# Nanobody design against ribosomal protein S9

The target is 30S ribosomal protein S9 from Methylobacterium.

Target sequence: MRNRSFAVRKARKGWGVYCARTGEPVRVNGREQTGLPRETAAELATSLKILAYIQAEFDQRRASNPHTLH

Starting nanobody, numbered sequentially along the chain: QVQLVESGGGLVQAGGSLRLSCAASGFTISRLIVGWYRQAPGKQRELVAAINRFSVAVYADFVKGRFTISRGNAKNTVYLQMNSLSVEDTAVYYCATWDNPNSILRDPDYWGQGTQVTVSS

In silico complex, binder last:
């Protein structure tokens, strides 16, 4: 999930979470995340950003220490 | 008041499988991000996998599709299914969680005691 940002957008039926880069709805277990209550869409977007941050932190630690730090 | 307890570790031959469990007591983890970490002797603790409240997961690159993190049906248990194990996977495995979904800039707030996984050749 590194280098992704997510947008919460209102649609005709509820709210959706979209990949900002592609404009496509985010999928969870193959299901597009549209038609959601507003708070659910916001929580999902926040949680995806947090997961992307955890992944990026791990990648940064590996890049800066290609060998084990001791 | 809060406790995470890992189980399911043990001795397994290379190529084998283990399923680790992490059960929370004294609090609910179904709305929290939960991570699995591991630490081999003389090495730093490293992230293996993390899962959010919506069951979306991230994995360390060394996992290479071999491990799967998941939540139990009751959502107060998290699992790590480990397949195709090698000697390099030998470590103590910890589950851990952040108590604030907006405060992940630091290490997890709660840690289990760990469960030993030993992979023999």
């Amino acid at each position: 999930m590194r280098n992704r940002s997510f947008a919460v957008r209102k649609a005709r039926k509820g709210w959706g979470v979209y990949c900002a880069r592609t404009g496509e709805p985010v999928r969870v277990n193959g299901r597009e995340q549209t038609g959601l209550p507003r708070e659910t869409a916001a929580e999902l977007a926040t949680s995806l950003k947090i997961l992307a941050y955890i992944q990026a932190e791990f990648d940064q630690r590996r890049a800066s220490n290609p060998h084990t730090l001791h | 008041q809060v406790q995470l307890v890992e189980s399911g570790g043990g001795l397994v031959q290379a190529g084998g499988s283990l399923r680790l469990s992490c059960a929370a007591s004294g609090f609910t983890i179904s709305r929290l991000i939960v991570g699995w970490y591991r630490q081999a002797p003389g090495k730093q603790r490293e992230l293996v996998a993390a899962i959010n409240r919506f069951s979306v997961a991230v994995y360390a690159d060394f996992v290479k599709g071999r491990f799967t993190i998941s939540r139990g049906n009751a959502k107060n248990t998290v699992y790590l299914q480990m397949n195709s194990l090698s000697v390099e996977d030998t470590a103590v495995y910890y589950c851990a969680t952040w108590d604030n979904p907006n405060s992940i800039l630091r290490d997890p707030d709660y840690w289990g005691q760990g469960t030993q996984v030993t992979v023999s050749s």

Every structure and binding outcome here is a computed prediction, and none has been measured.

Round 1. When N102S and I104N are modeled in the binder's CDR3, the complex is about as stable as before. Asn102 only grazes target Thr46 and Ile50, while Ile104 rests on target Tyr53 and Ile54. Neither polar replacement keeps a steady contact, but binder Leu105 now meets target Ile50, which may offset the loss. The starting sequence remains the working design.

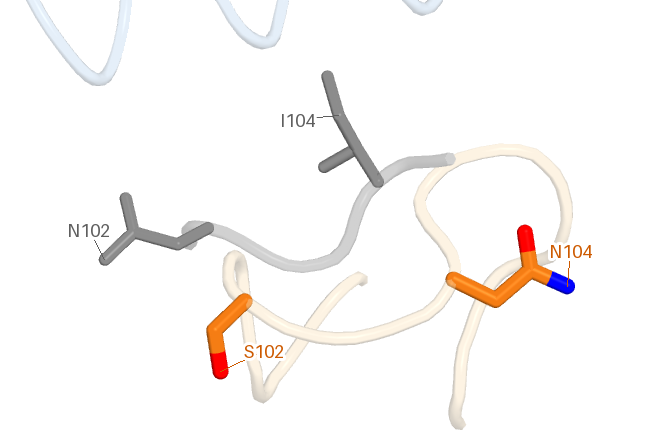
I104N and N102S, with the old binder laid onto the new pose, old side chains gray and new ones orange; target residues, blue in close-ups, are too distant to be drawn. The close-ups each come from a single predicted structure, whose polar contacts are dashed; the text counts only contacts that most of the models share.

Round 2. If A50S and N52Q are made in CDR2, binding is likely to be poorer. Ala50 lightly touches target Leu51, and Asn52 hydrogen-bonds to target Ser47 while lying against it and Leu51. The variant cannot be placed with confidence, so its contacts are unknown. Glutamine's extra carbon may carry the amide out of hydrogen-bonding position.

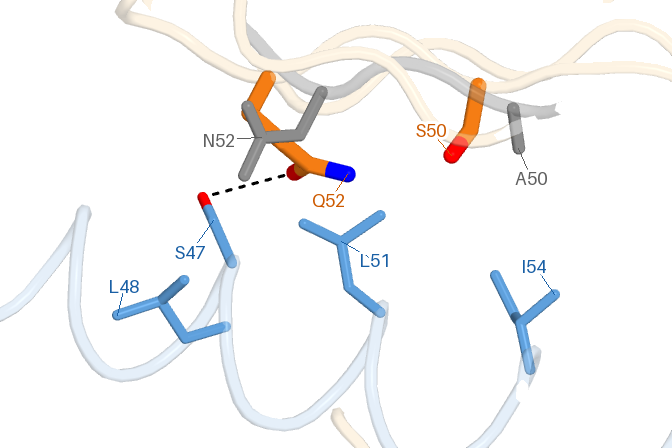
N52Q and A50S with target Ser47, Leu48, Leu51 and Ile54.

Round 3. I33Q and N52P in the nanobody: likely a poorer binder than the working design. Ile33 in CDR1 sits against a nonpolar patch of target Ile50, Leu51 and Ile54. No reliable pose emerges, but a polar glutamine would plausibly suit that patch less well, and proline has no side-chain group to hydrogen-bond with target Ser47.

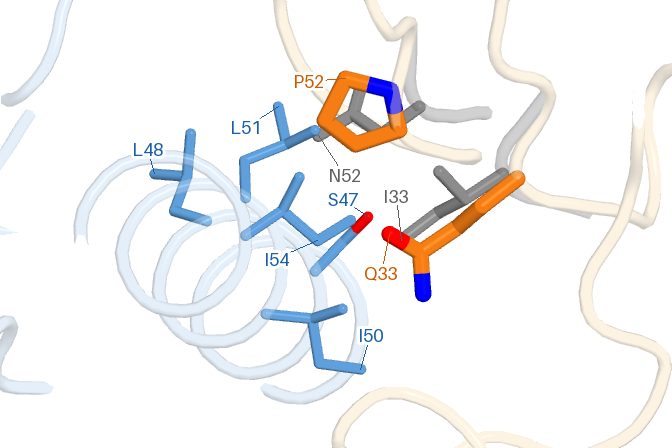
I33Q and N52P laid onto the earlier pose, with target Ser47, Ile50, Leu51 and Ile54.

Round 4. Bearing I33Y and N52Y, the binder is predicted to bind less strongly. Both original side chains lie against the target helix around Leu51. The variant's placement is uncertain, though two large aromatic rings could crowd a site that accommodates isoleucine and asparagine.

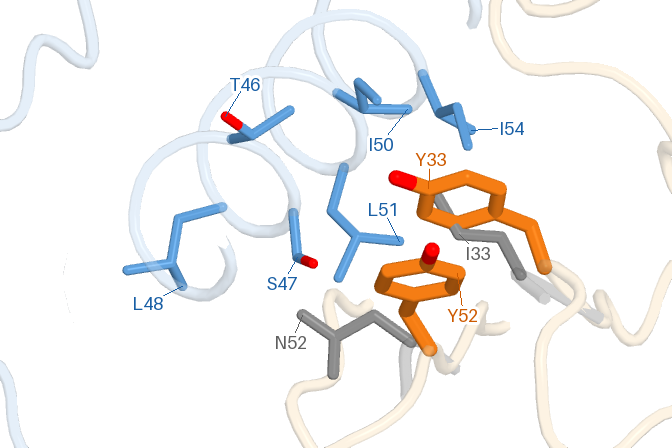
I33Y and N52Y with target Ser47, Ile50, Leu51 and Ile54.

Round 5. When V56I and I104D are modeled, the complex is destabilized. Val56 in CDR2 nestles among target Val28, Leu48 and Leu51, and Ile104 covers target Tyr53 and Ile54. Without a dependable new pose, the cause stays open: isoleucine may be too bulky for the first site, or aspartate's charge may be costly beside the second.

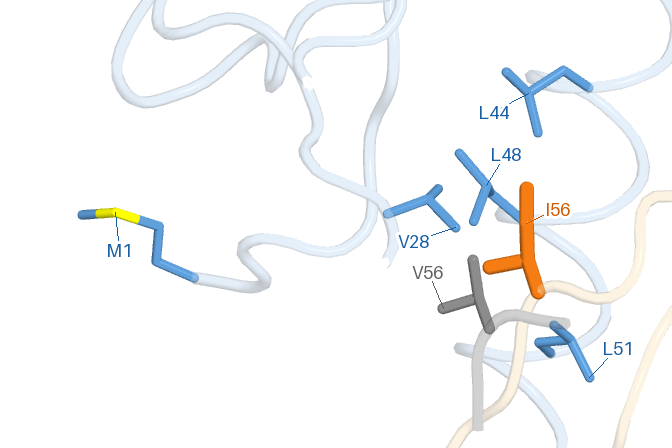
V56I with target Val28, Leu44, Leu48 and Leu51.

Round 6. If N52L and A57F are made in CDR2, weaker binding is expected. Leucine is close to asparagine in size but cannot form its hydrogen bond to target Ser47. Ala57 only brushes target Leu51, and phenylalanine adds considerable bulk there. Either could matter, as the variant finds no convincing binding position.

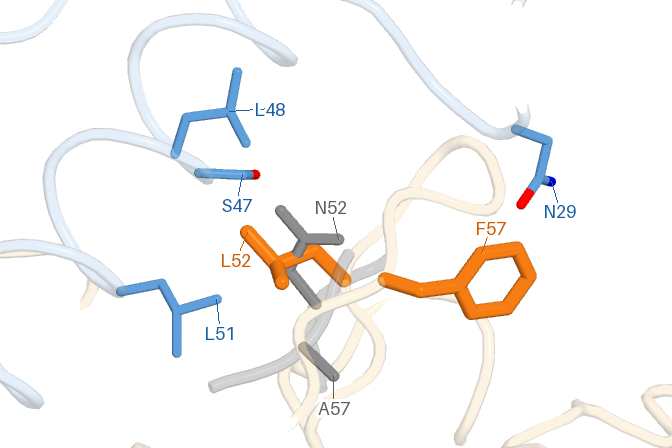
N52L and A57F with target Asn29, Ser47, Leu48 and Leu51.

Round 7. I51S and R53E in CDR2: likely on par with the working design. Binder residue 51 skims target Leu51 in either form. Arg53 forms a salt bridge with target Glu43, whereas Glu53 has no lasting contact. Binder Phe54 gains target Thr40, and binder Ile33 loses target Leu51. The salt bridge appears dispensable here, but neither mutation is kept.

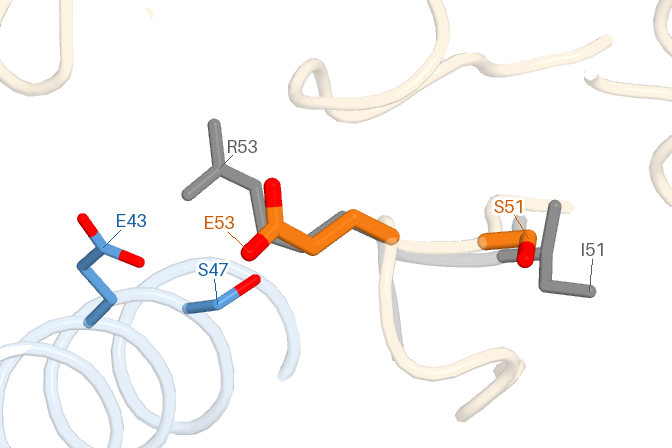
R53E and I51S with target Glu43 and Ser47.

Round 8. Bearing F54W and Y59L in CDR2, the binder is predicted to bind far more strongly. Phe54 lies on target Glu43, Leu44 and Ser47, and Trp54 keeps Glu43 and Leu44. Residue 59 trades a faint contact with target Gln55 for one with Phe58. The pose shifts, bringing binder Ile33 onto target Ser47 and binder Val58 onto target Ile54 and Phe58. This reseating along the helix may explain the gain, though neither mutation is tested alone. Both enter the working design.

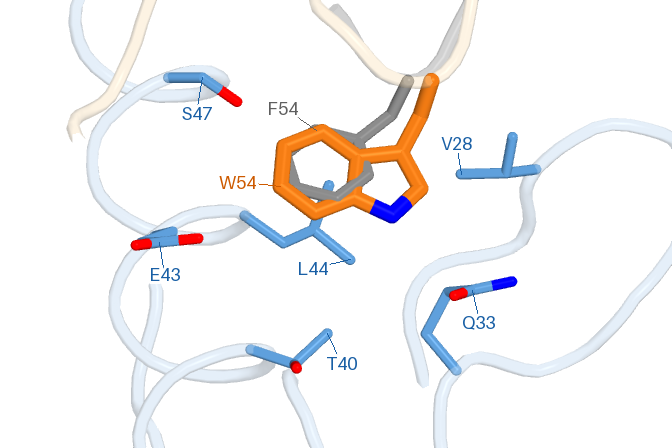
F54W with target Thr40, Glu43, Leu44 and Ser47.

Round 9. When R31H in CDR1 and N100L in CDR3 are modeled, the complex is greatly destabilized. Neither position holds a steady target contact before or after. Binder Asn52 loses its packing against target Ser47, which hints at an indirect effect through loop shape, but the contacts do not explain so large a drop.

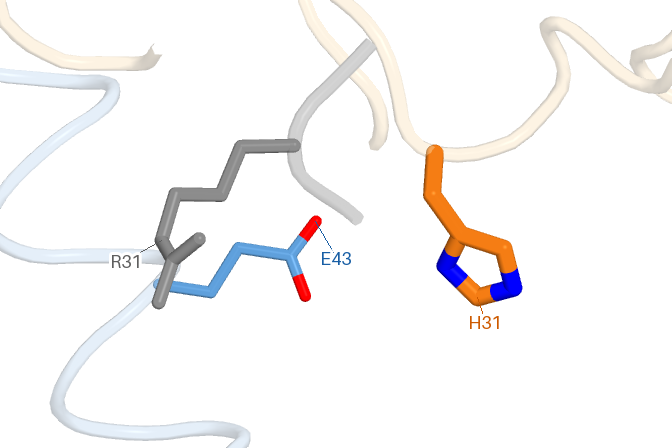
R31H with target Glu43, the old binder laid onto the new pose.

Round 10. If A50I and V58K are made in CDR2, binding is likely to be much poorer. Ala50 just reaches target Leu51 and Ile54, while Val58 sits against target Leu51, Ile54 and Phe58. The variant has no trustworthy pose. Lysine would bring a charge to this hydrophobic surface, and isoleucine may overfill the space at position 50.

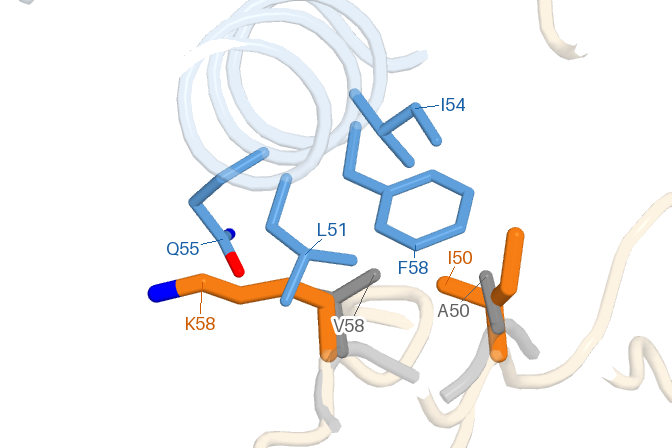
V58K and A50I with target Leu51, Ile54, Gln55 and Phe58.

Round 11. N52D and W54F in the nanobody: likely a far poorer binder than the working design. Asp52 keeps asparagine's contacts, including the hydrogen bond to target Ser47, and Phe54 adds target Thr40 and Ser47 to those of tryptophan. However, the pose moves, binder Ile33 leaves target Ser47, and binder Asp61 loses a salt bridge to target Arg62. Partly burying a charge at 52 may be costly, or tryptophan may be needed to hold the pose.

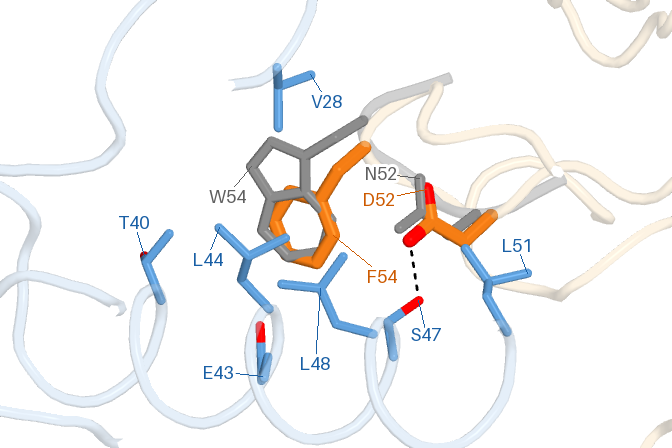
W54F and N52D with target Thr40, Glu43, Leu44, Ser47 and Leu51.

Round 12. Bearing L59I and I104N, the binder is predicted to bind more strongly. Residue 59 only grazes target Phe58 either way. Ile104 already lacks steady contact in this pose, as does Asn104, so a polar side chain may suit it better. Binder framework residue Glu46 gains a salt bridge with target Arg61, suggesting an indirect benefit. Both mutations join the working design.

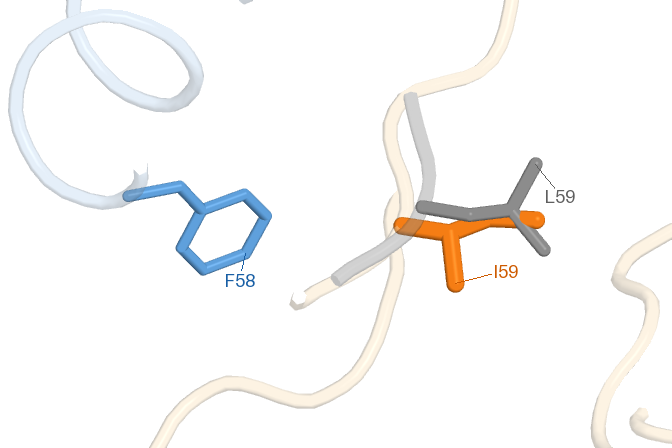
L59I with target Phe58.

Round 13. When A50I and N52F are modeled, the complex is severely destabilized. Both mutations enlarge residues next to target Leu51, and phenylalanine cannot replace the hydrogen bond from Asn52 to target Ser47. Crowding is a reasonable guess, but the pose is too uncertain to show it.

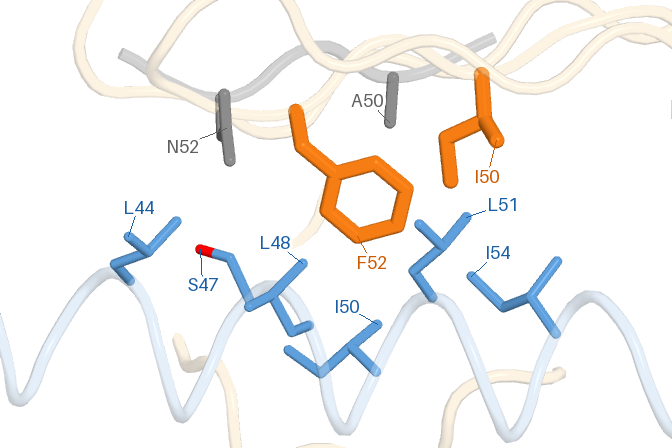
N52F and A50I with target Ser47, Leu48, Leu51 and Ile54.

Round 14. If N52I and R106Y are made, binding is likely to be far weaker. Ile52 still rests on target Ser47 and Leu51 but makes no hydrogen bond. In CDR3, Arg106 lies against target Tyr53 and hydrogen-bonds to it, whereas Tyr106 meets target Glu57 instead. Binder Leu32 also loses target Glu43, Thr46 and Ser47. A new salt bridge from binder Arg31 to target Glu43 apparently cannot repay these losses.

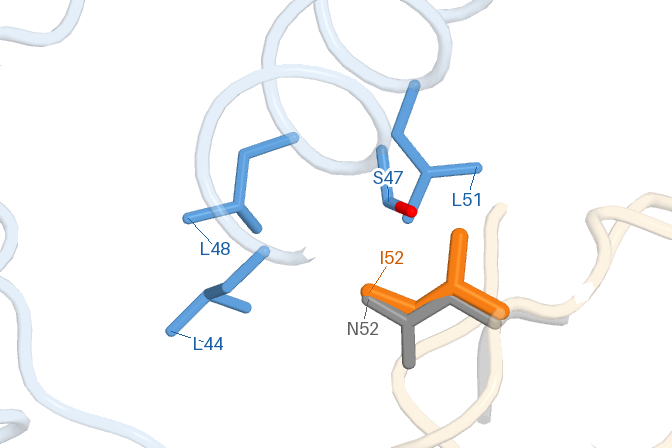
N52I with target Leu44, Ser47, Leu48 and Leu51.

Round 15. L32H in CDR1 and W98K in CDR3: likely comparable to the working design. Leu32 contacts target Glu43, Thr46 and Ser47, and Trp98 covers target Ile50 and Ile54, but neither replacement engages steadily. Binder Ile33 and Leu105 also lose packing, and binder Asp61 nears the like-charged target Asp59. In possible compensation, binder Arg31 pairs with target Glu43 and binder Trp54 reaches target Ser47, though this only partly explains the tolerance. The mutations are not kept.

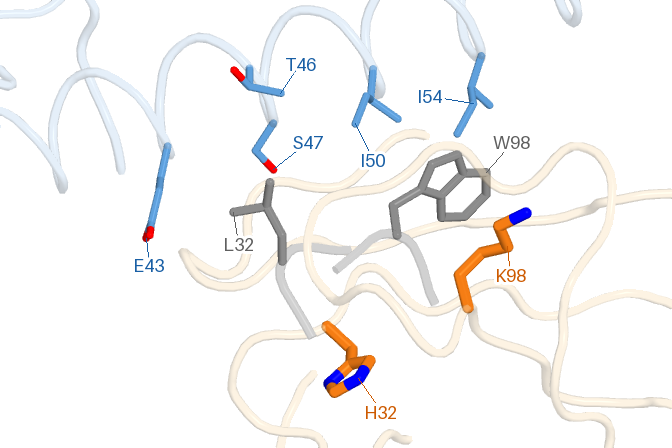
L32H and W98K with target Glu43, Thr46, Ser47, Ile50 and Ile54.

Round 16. Bearing W54F and V56I, the binder is expected to bind much less strongly. Phe54 again adds target Thr40 and Ser47, while Ile56 keeps target Val28 and Leu51 but loses Leu48. The pose changes: binder Val58 and Leu105 gain some packing, but binder Leu32 leaves the helix and binder Arg106 approaches target Arg61, another positive charge. As in round 11, this suggests that Trp54 supports a favorable pose, although a second mutation again clouds the comparison.

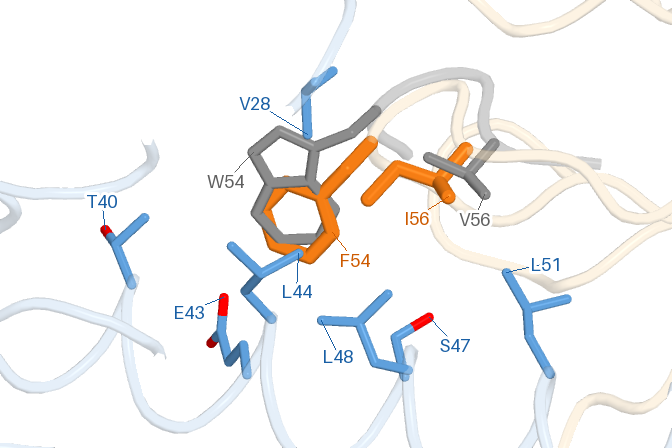
W54F and V56I with target Val28, Glu43, Leu44, Leu48 and Leu51.

Round 17. When N52T and W98G are modeled, the complex is strongly destabilized. Thr52 touches target Ser47 and Leu51 without the hydrogen bond, and Gly98 gives up target Ile50 and Ile54. Binder Leu32 loses its contacts and binder Asp61 nears target Asp59, while binder Arg31 and Asn102 gain target Glu43 and Thr46, respectively. Since round 15 tolerates losing Trp98, the missing hydrogen bond is the likelier cause, though glycine could also loosen CDR3.

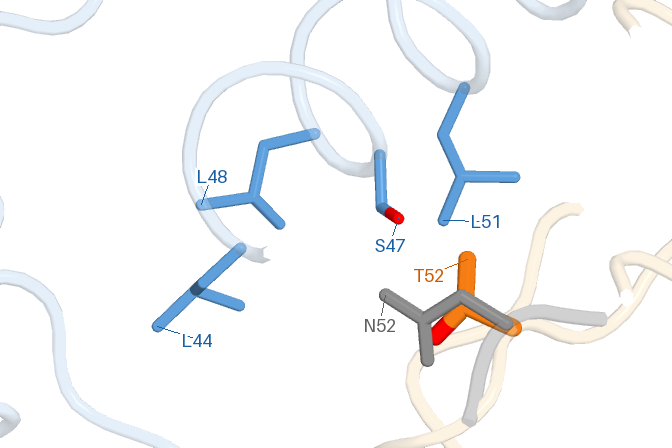
N52T with target Leu44, Ser47, Leu48 and Leu51.

The best design is the working design from round 12, which differs from the start by F54W, Y59I and I104N. It is predicted to bind far better than the starting nanobody, with moderate confidence in the modeled interface.

Final sequence: QVQLVESGGGLVQAGGSLRLSCAASGFTISRLIVGWYRQAPGKQRELVAAINRWSVAVIADFVKGRFTISRGNAKNTVYLQMNSLSVEDTAVYYCATWDNPNSNLRDPDYWGQGTQVTVSS

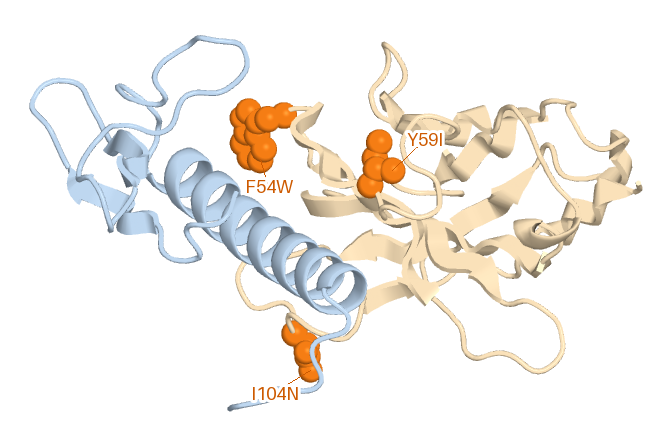
The final complex, with the target pale blue, the binder pale orange and the side chains that differ from the start as orange spheres.

The predictions favor a binder that covers the nonpolar face of the target helix, from Leu44 through Leu51 to Phe58. On the binder, this means aliphatic side chains at Ile33, Val56 and Val58, supported by framework Leu47, and probably tryptophan rather than phenylalanine at 54. Position 52 appears to need a compact, neutral hydrogen-bonding partner for target Ser47: every variant replacing Asn52 fares worse, although each carries a second mutation. Toward the edge, binder Glu46 and Asp61 complement target Arg61 and Arg62, and binder Arg106 hydrogen-bonds to target Tyr53.

The predictions argue against extra bulk at binder positions 50, 52 and 56, and against polar or charged residues at 33 and 58, again on the evidence of paired mutations. Binder positions 32, 53, 98 and 104 each tolerate at least one substitution, so a visible contact is not necessarily an essential one.